Q: The target is D-dopachrome decarboxylase from Branchiostoma: MPLAHIKTNLSPDQFSDDFMKETSQMIAELLEKEEWRVTVHVDAGQRMLRAGSFEPYIQFEIAAIKSFDDEADKEKYSKAFFDYLSEKLPVKYDRIVVIFHRLASEDVGIKGTLNSILVKK

The starting nanobody, numbered sequentially along its chain: QVQLQESGGGLVQAGGSLRLSCAASGSVSGVPIMGWYRQAPGKQRELVAHSRKYAPNEYADSVKGRFTISRDNAKNTVYLQMNSLKPEDTAVYYCNAKDFLSRGGRQEYWGQGTQVTVSS

Predicted starting complex, target first:
């Protein structure tokens, strides 16, 4: 259940439907999760000050179950996200922050129950 | 549905080179992971290389520095350049595709295999 949240001062016009779809596919491939489990949420046009500057900035937060337990995996994911975002959007590498959120299966509600209950044995 | 067609296998002397190709056809949505596995007689199928779009390519330790995987996304084709071949590289080489993007579809596809034989 990857849940991605892009928070940025970039204009909403930078985030086409094609960008949204490609980002969903990129996350699915990178984390090896079925794409129907991926959510991409963009908060664009936000007032953001980073390191004393109003220049373009992206805060990319991603939450997932079991994907973020290993530091070596997260380093690989961080590099992939930085490369992807700086390639696709007009933002410099040093104005991106990636935040990983580890979700416990019992803390995710889905289908009127808990993910931990649906995947039990 | 994805179908994989391998080509480029054959007989080569040790130290020689071969280039394998695998073309994917059918309904390929998004960007599947493509790669090569091999199986020698009496052994388990093992990973040789993966091509990934959003992460570095991966190689088995036994082939690093000798084999190079590349991918032509426009043709949905993956290549394996095999240099400095050794008799230990003799195996059937299988193309593999992993598709995480199809809703309710298959996640993994295999080709029929192509024989690579390296003579001493």
């Amino acid at each position: 259940m990857p849940l991605a949240h892009i928070k940025t001062n970039l204009s909403p016009d930078q985030f086409s439907d094609d960008f949204m779809k490609e980002t969903s596919q990129m996350i699915a491939e990178l984390l090896e999760k079925e794409e129907w489990r991926v959510t991409v949420h963009v908060d664009a046009g936000q007032r953001m000050l980073r390191a004393g500057s109003f220049e373009p900035y992206i805060q990319f937060e991603i939450a997932a179950i079991k994907s973020f337990d290993d530091e070596a995996d997260k380093e690989k994911y961080s590099k992939a996200f930085f490369d992807y975002l700086s390639e696709k959007l007009p933002v410099k590498y040093d104005r991106i922050v990636v935040i990983f959120h580890r979700l416990a299966s019992e803390d995710v509600g889905i289908k009127g129950t808990l993910n931990s209950i649906l995947v039990k044995k | 549905q994805v179908q994989l067609q391998e080509s480029g296998g054959g007989l080569v002397q040790a130290g020689g080179s071969l280039r394998l190709s695998c073309a994917a056809s059918g309904s390929v949505s998004g960007v599947p992971i493509m790669g090569w596995y091999r199986q020698a007689p009496g052994k388990q199928r093992e990973l040789v290389a993966h091509s990934r779009k959003y992460a570095p390519n991966e190689y088995a330790d036994s082939v690093k520095g000798r084999f190079t995987i590349s991918r032509d996304n426009a043709k949905n084709t993956v290549y394996l350049q095999m240099n400095s071949l050794k008799p230990e590289d003799t195996a059937v080489y299988y193309c593999n595709a992993k598709d995480f993007l199809s809703r309710g579809g298959r996640q993994e596809y295999w080709g029929q295999g192509t024989q690579v034989t390296v003579s001493s």

A: All structures and changes in binding here are computed predictions, not measurements.

Q: With Leu101→Ala in the binder's CDR3, is predicted binding tightened or loosened?

A: Seemingly neither. Leucine rests against the target's Gln25 and Glu35, while alanine only grazes Glu35. Binder Lys53 loses a backbone hydrogen bond to target Glu29, but binder Phe100 gains contact with target Ala28 and Glu29, perhaps compensating. Leucine stays.

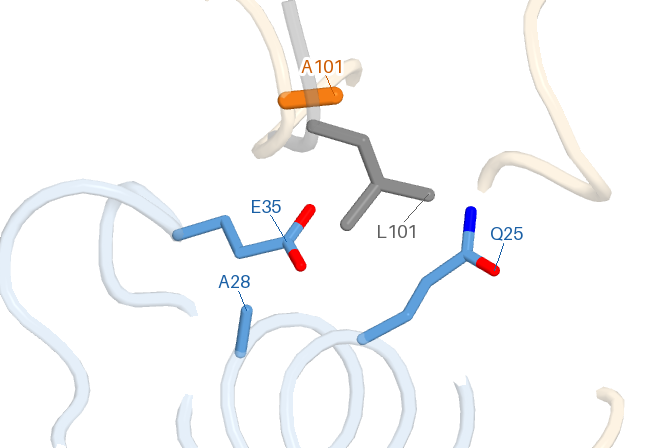
Leu101→Ala near target Gln25, Ala28 and Glu35, with the old side chain gray, the new one orange and target residues blue. Only one of the repeated predictions is pictured each time, with dashes for its possible hydrogen bonds; the text follows the consensus of the predictions, so the two can differ.

Q: Can the Tyr54→Trp/Arg103→Pro variant out-bind the starting design in the predictions?

A: No, it ties. Tyr54, in CDR2, hydrogen-bonds to target Glu22 and lies against Met26, Glu29 and Tyr84; Arg103, in CDR3, has no steady contact. The variant's pose is too uncertain to interpret, and neither replacement is kept.

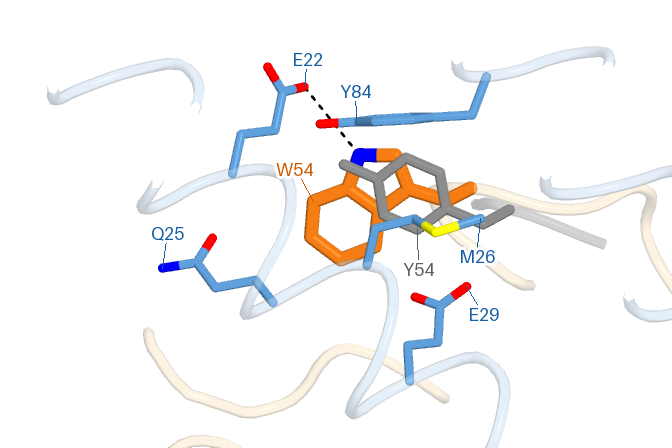
Tyr54→Trp near target Glu22, Met26, Glu29 and Tyr84.

Q: How does Ala55→Ile in CDR2 alter modelled recognition of the target?

A: It is essentially unchanged. Alanine just brushes target Leu30, whereas isoleucine packs against it and makes a backbone hydrogen bond to Glu29. However, binder Tyr54 trades target Glu22 and Tyr84 for Gln25, and binder Arg52 nears the like-charged target Lys76. These shifts may cancel out. Alanine stays.

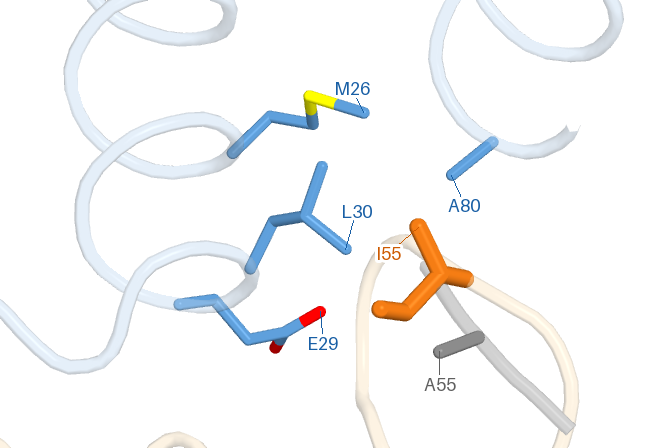
Ala55→Ile near target Glu29 and Leu30.

Q: Is the Gly30→Lys/Phe100→Ile/Leu101→His variant predicted to be the better binder?

A: No, predicted worse, and it is dropped. Gly30, in CDR1, has no steady contact, but Phe100 lies on target Glu32 and Lys33 and hydrogen-bonds to Glu35, backbone to backbone. Changing it together with Leu101 may disturb CDR3's grip, though no reliable pose emerges to show this.

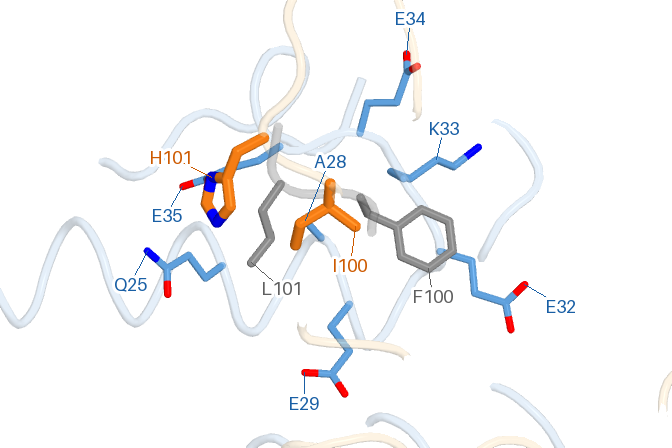
Phe100→Ile/Leu101→His near target Gln25, Glu32, Lys33 and Glu35.

Q: Tell me whether the Ile33→Tyr variant gains or loses predicted affinity.

A: It loses predicted affinity. Ile33, in CDR1, sits against target Glu29. The larger ring may not fit there, although the variant cannot be placed with confidence. Isoleucine stays.

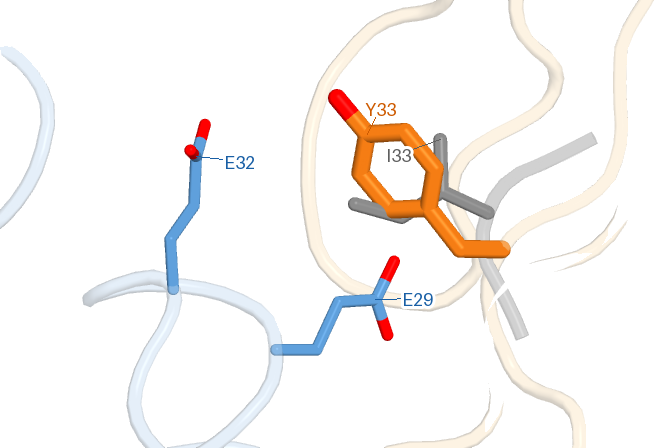
Ile33→Tyr near target Glu29 and Glu32.

Q: Is computed binding lower or higher after Pro32→Gly/Arg52→Val/Arg103→Pro?

A: Higher, making this the best design so far. In CDR1, Gly32 grazes target Glu29, where proline had no steady contact. In CDR2, valine gives up Arg52's salt bridge to target Glu32, and position 103 still has no steady contact.

Elsewhere, binder Glu58 gains a salt bridge to target Lys76, and binder Ile33 moves from target Glu29 to Glu32. Binder Leu101 picks up Glu29, while Lys53 and Tyr54 let go of it. The interface seems to resettle, and no single replacement can be credited.

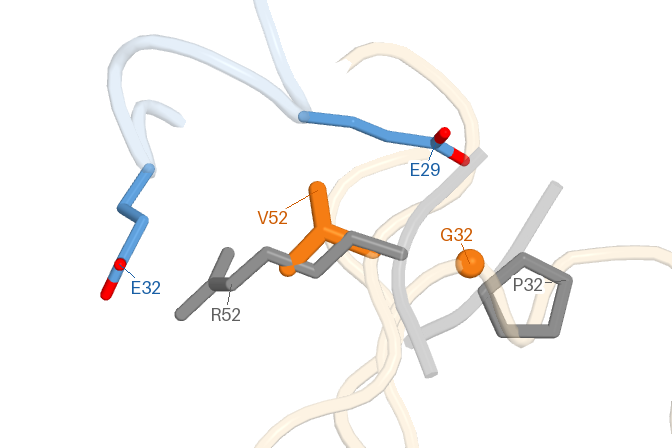
Arg52→Val/Pro32→Gly near target Glu29 and Glu32.

Q: With Tyr54→Trp alone on this design, is predicted binding tightened or loosened?

A: Tightened, by the look of it, so it is carried forward. Tryptophan keeps tyrosine's packing on target Met26 and Tyr84 and adds a hydrogen bond to Glu29. Binder Lys98 also gains a salt bridge to target Glu32. The indole probably suits this spot by offering both a broad nonpolar face and a hydrogen-bond donor.

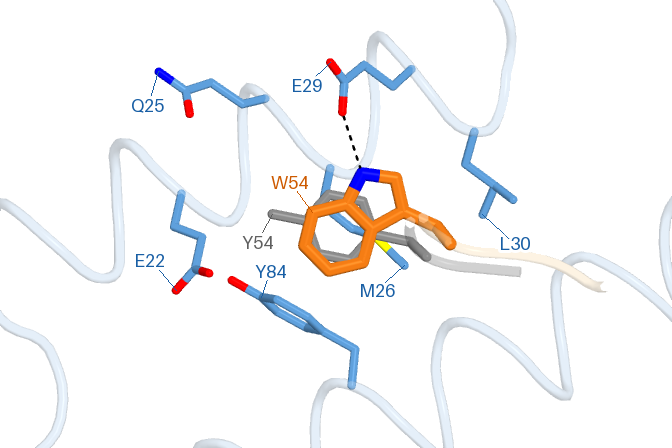
Tyr54→Trp near target Met26, Glu29 and Tyr84.

Q: Can the Glu58→Ile/Phe100→Met variant out-bind the best design so far, as modelled?

A: No, it ties, and is not kept. Isoleucine replaces the salt bridge to target Lys76 with packing. Methionine preserves phenylalanine's contacts with target Glu32, Lys33 and Glu34 and the backbone bond to Glu35, and also reaches Ala28. Extra packing may offset the lost charge pair.

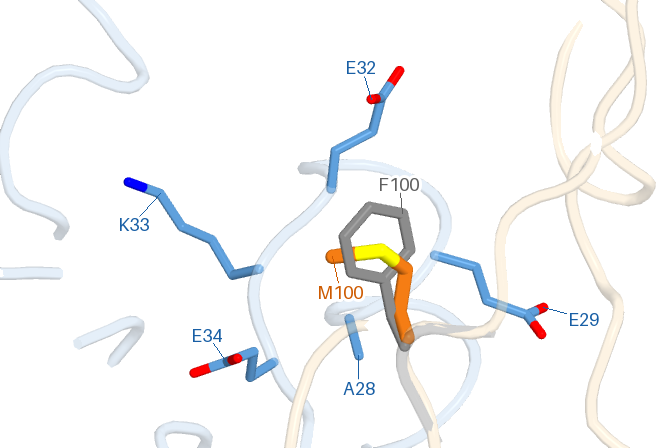
Phe100→Met near target Ala28, Glu32, Lys33 and Glu34.

Q: How does Phe100→Leu/Arg106→Glu, both in CDR3, alter predicted recognition?

A: Recognition worsens, so both are dropped. Leucine retains phenylalanine's partners, and glutamate, like arginine, touches target Glu34 and makes a backbone hydrogen bond to it. The contacts therefore don't explain the loss. Possibly leucine covers less surface, or the new negative charge is repelled by Glu34.

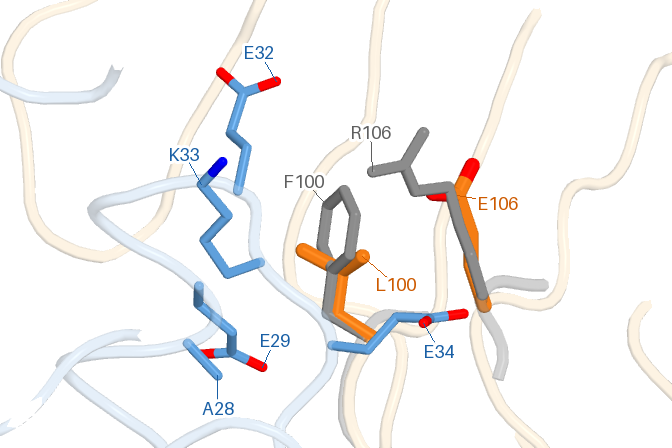
Phe100→Leu/Arg106→Glu near target Glu32, Lys33 and Glu34.

Q: Is the Asn57→Pro/Arg106→Ala variant predicted to be the better binder?

A: Yes, predicted better, and it becomes the best design so far. Position 57, in CDR2, has no steady contact either way. Ala106 keeps the packing and backbone bond with target Glu34, so these don't require arginine. Binder Ile33 regains target Glu29, while binder Ala55 leaves target Lys76. Proline might stiffen CDR2, but the two effects cannot be separated.

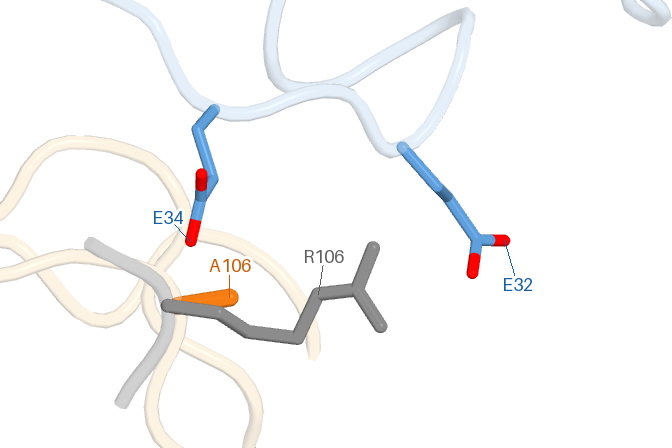
Arg106→Ala near target Glu32 and Glu34.

Q: Tell me whether the Gly32→Lys/Phe100→Asn variant gains or loses modelled affinity.

A: It loses a great deal of modelled affinity and is discarded. Lysine adds bulk where glycine skims target Glu29, and small, polar asparagine replaces the ring lying along target Glu32 to Glu34. Either could be responsible, and there is no dependable pose to consult.

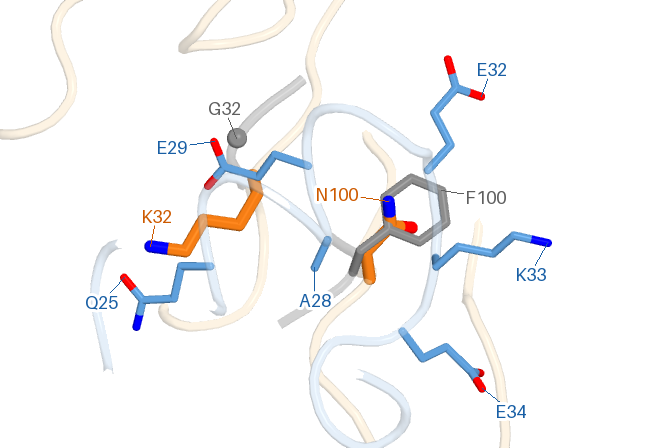
Phe100→Asn/Gly32→Lys near target Glu29, Glu32, Lys33 and Glu34.

Q: Is predicted binding lower or higher after Trp54→His/Ala106→Ile?

A: Far lower, and neither is kept. In the best design so far, Trp54 touches target Glu22, Met26 and Tyr84 and bonds to Glu29. Histidine may cover too little of that patch, or branched isoleucine may disturb the backbone bond to target Glu34. The uncertain pose leaves both possibilities open.

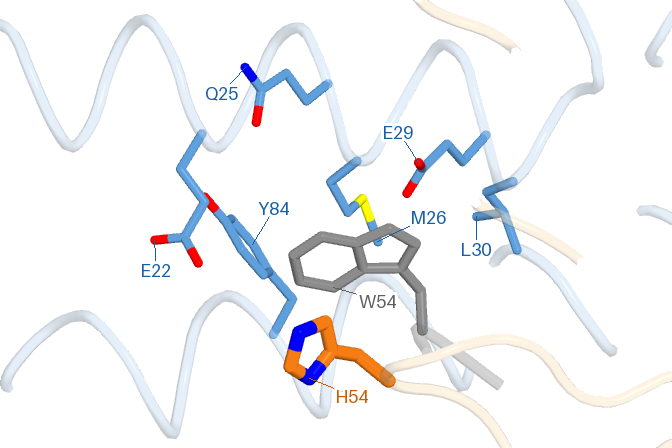
Trp54→His, laid onto the earlier design's pose, near target Glu22, Met26, Glu29 and Tyr84.

Q: With Gly30→Thr/Phe100→Leu, is computed binding tightened or loosened?

A: Loosened, by the look of it, so both are dropped. Threonine loses glycine's light touch on target Glu29. Leucine keeps target Glu32, Lys33 and the backbone bond to Glu35, but loses Glu34. Both variants with Leu100 fall behind, which casts suspicion on it, though neither tests it alone.

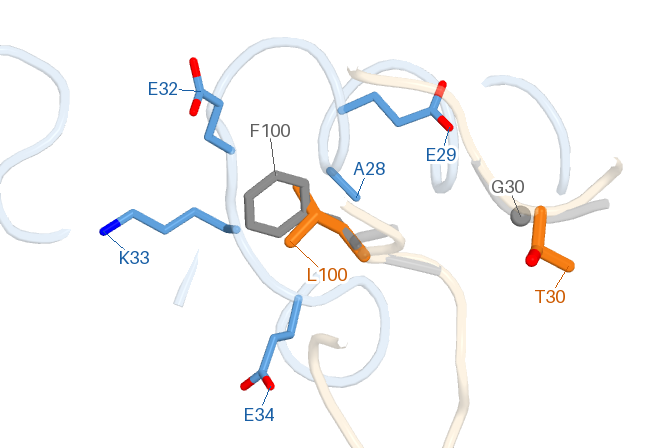
Phe100→Leu/Gly30→Thr near target Glu29, Glu32, Lys33 and Glu34.

Q: Can the Trp54→Phe/Leu101→Ile variant out-bind the best design so far in the predictions?

A: No, it falls short and is set aside. Isoleucine keeps leucine's contacts with target Gln25, Glu29 and Glu35. Phenylalanine holds target Met26 and Tyr84, but loses Glu22 and has no side-chain donor for Glu29. Binder Ile33 also leaves Glu29. Position 54 seems the likelier cause.

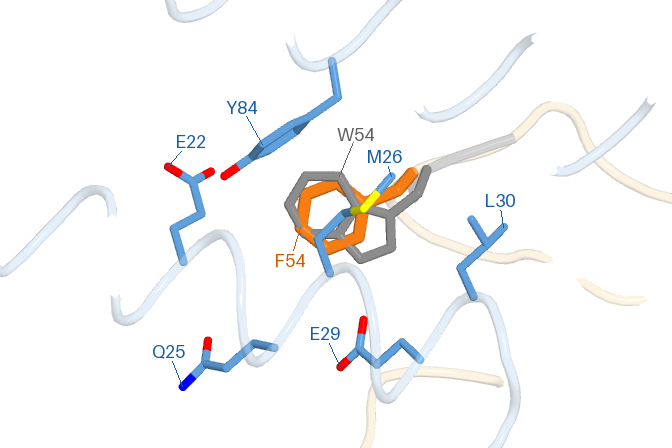
Trp54→Phe near target Glu22, Met26, Glu29 and Tyr84.

Q: How does Met34→Tyr/Gly104→Asp alter modelled recognition?

A: Recognition improves, making this the best design so far. Neither binder position, 34 in CDR1 or 104 in CDR3, has steady target contact before or after, so contacts offer no explanation. An indirect effect on loop shape is possible.

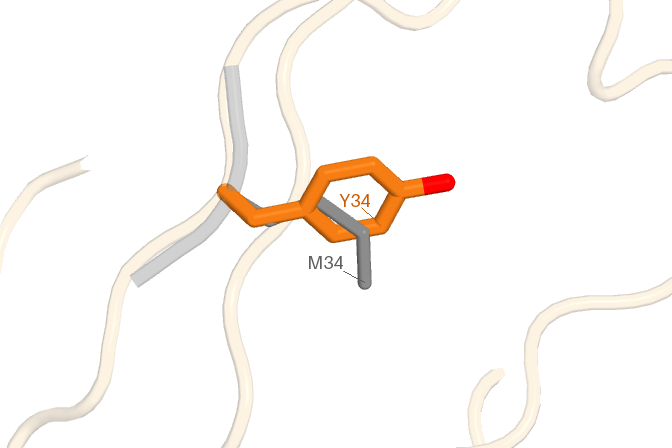
Met34→Tyr, with no target residue close enough to be drawn.

Q: Is the Trp54→Tyr variant predicted to be the better binder here?

A: No, predicted worse. Tyrosine keeps target Met26 and Tyr84 but loses the contact with Glu22 and the hydrogen bond to Glu29. This single replacement supports the inference that tryptophan's size and donor position suit the site. Tryptophan stays.

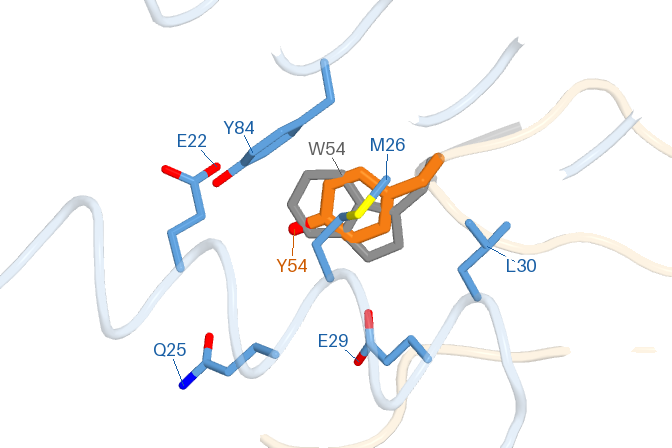
Trp54→Tyr near target Glu22, Met26, Glu29 and Tyr84.

Q: Which design is best overall?

A: The one carrying Pro32→Gly/Met34→Tyr/Arg52→Val/Tyr54→Trp/Asn57→Pro/Arg103→Pro/Gly104→Asp/Arg106→Ala. It has a confidently modelled interface and is predicted to bind far better than the start: QVQLQESGGGLVQAGGSLRLSCAASGSVSGVGIYGWYRQAPGKQRELVAHSVKWAPPEYADSVKGRFTISRDNAKNTVYLQMNSLKPEDTAVYYCNAKDFLSPDGAQEYWGQGTQVTVSS

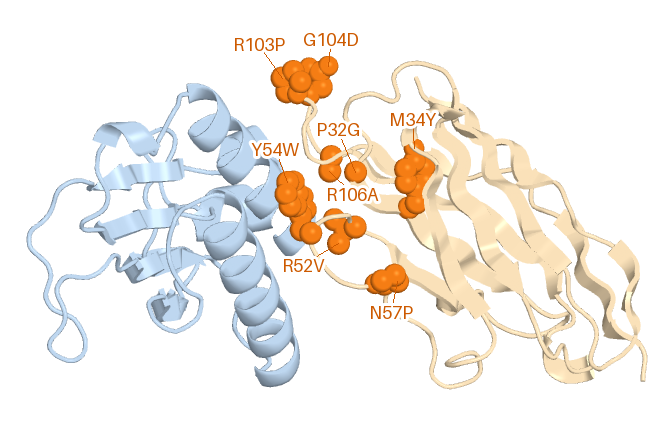
The whole final complex, target pale blue and binder pale orange, with side chains that differ from the start as orange spheres.

Q: What does this target want from a binder?

A: Against the target's helical patch of Glu22, Met26, Glu29 and Tyr84, the predictions most clearly favor tryptophan at binder position 54. Along the target's loop from Glu32 to Glu34, they favor a large nonpolar residue at 100, phenylalanine or perhaps methionine. Binder residues 100 and 106 make backbone bonds to target Glu35 and Glu34, respectively, and alanine suffices at 106.

Binder Ile33, Val52 and Leu101 pack around target Glu29, although 101 tolerates alanine in the starting design. Binder His50 and Lys98 give target Glu32 a hydrogen bond and a salt bridge, and binder Glu58 pairs with target Lys76. The site is acidic, yet the favored design sheds three arginines, so positive charge alone seems a poor guide.

The predictions argue against tyrosine at binder position 33 and smaller rings at 54. Less certainly, since these come only in combinations, they disfavor leucine, isoleucine or asparagine at 100, replacing the glycines at 30 and 32, and glutamate or isoleucine at 106.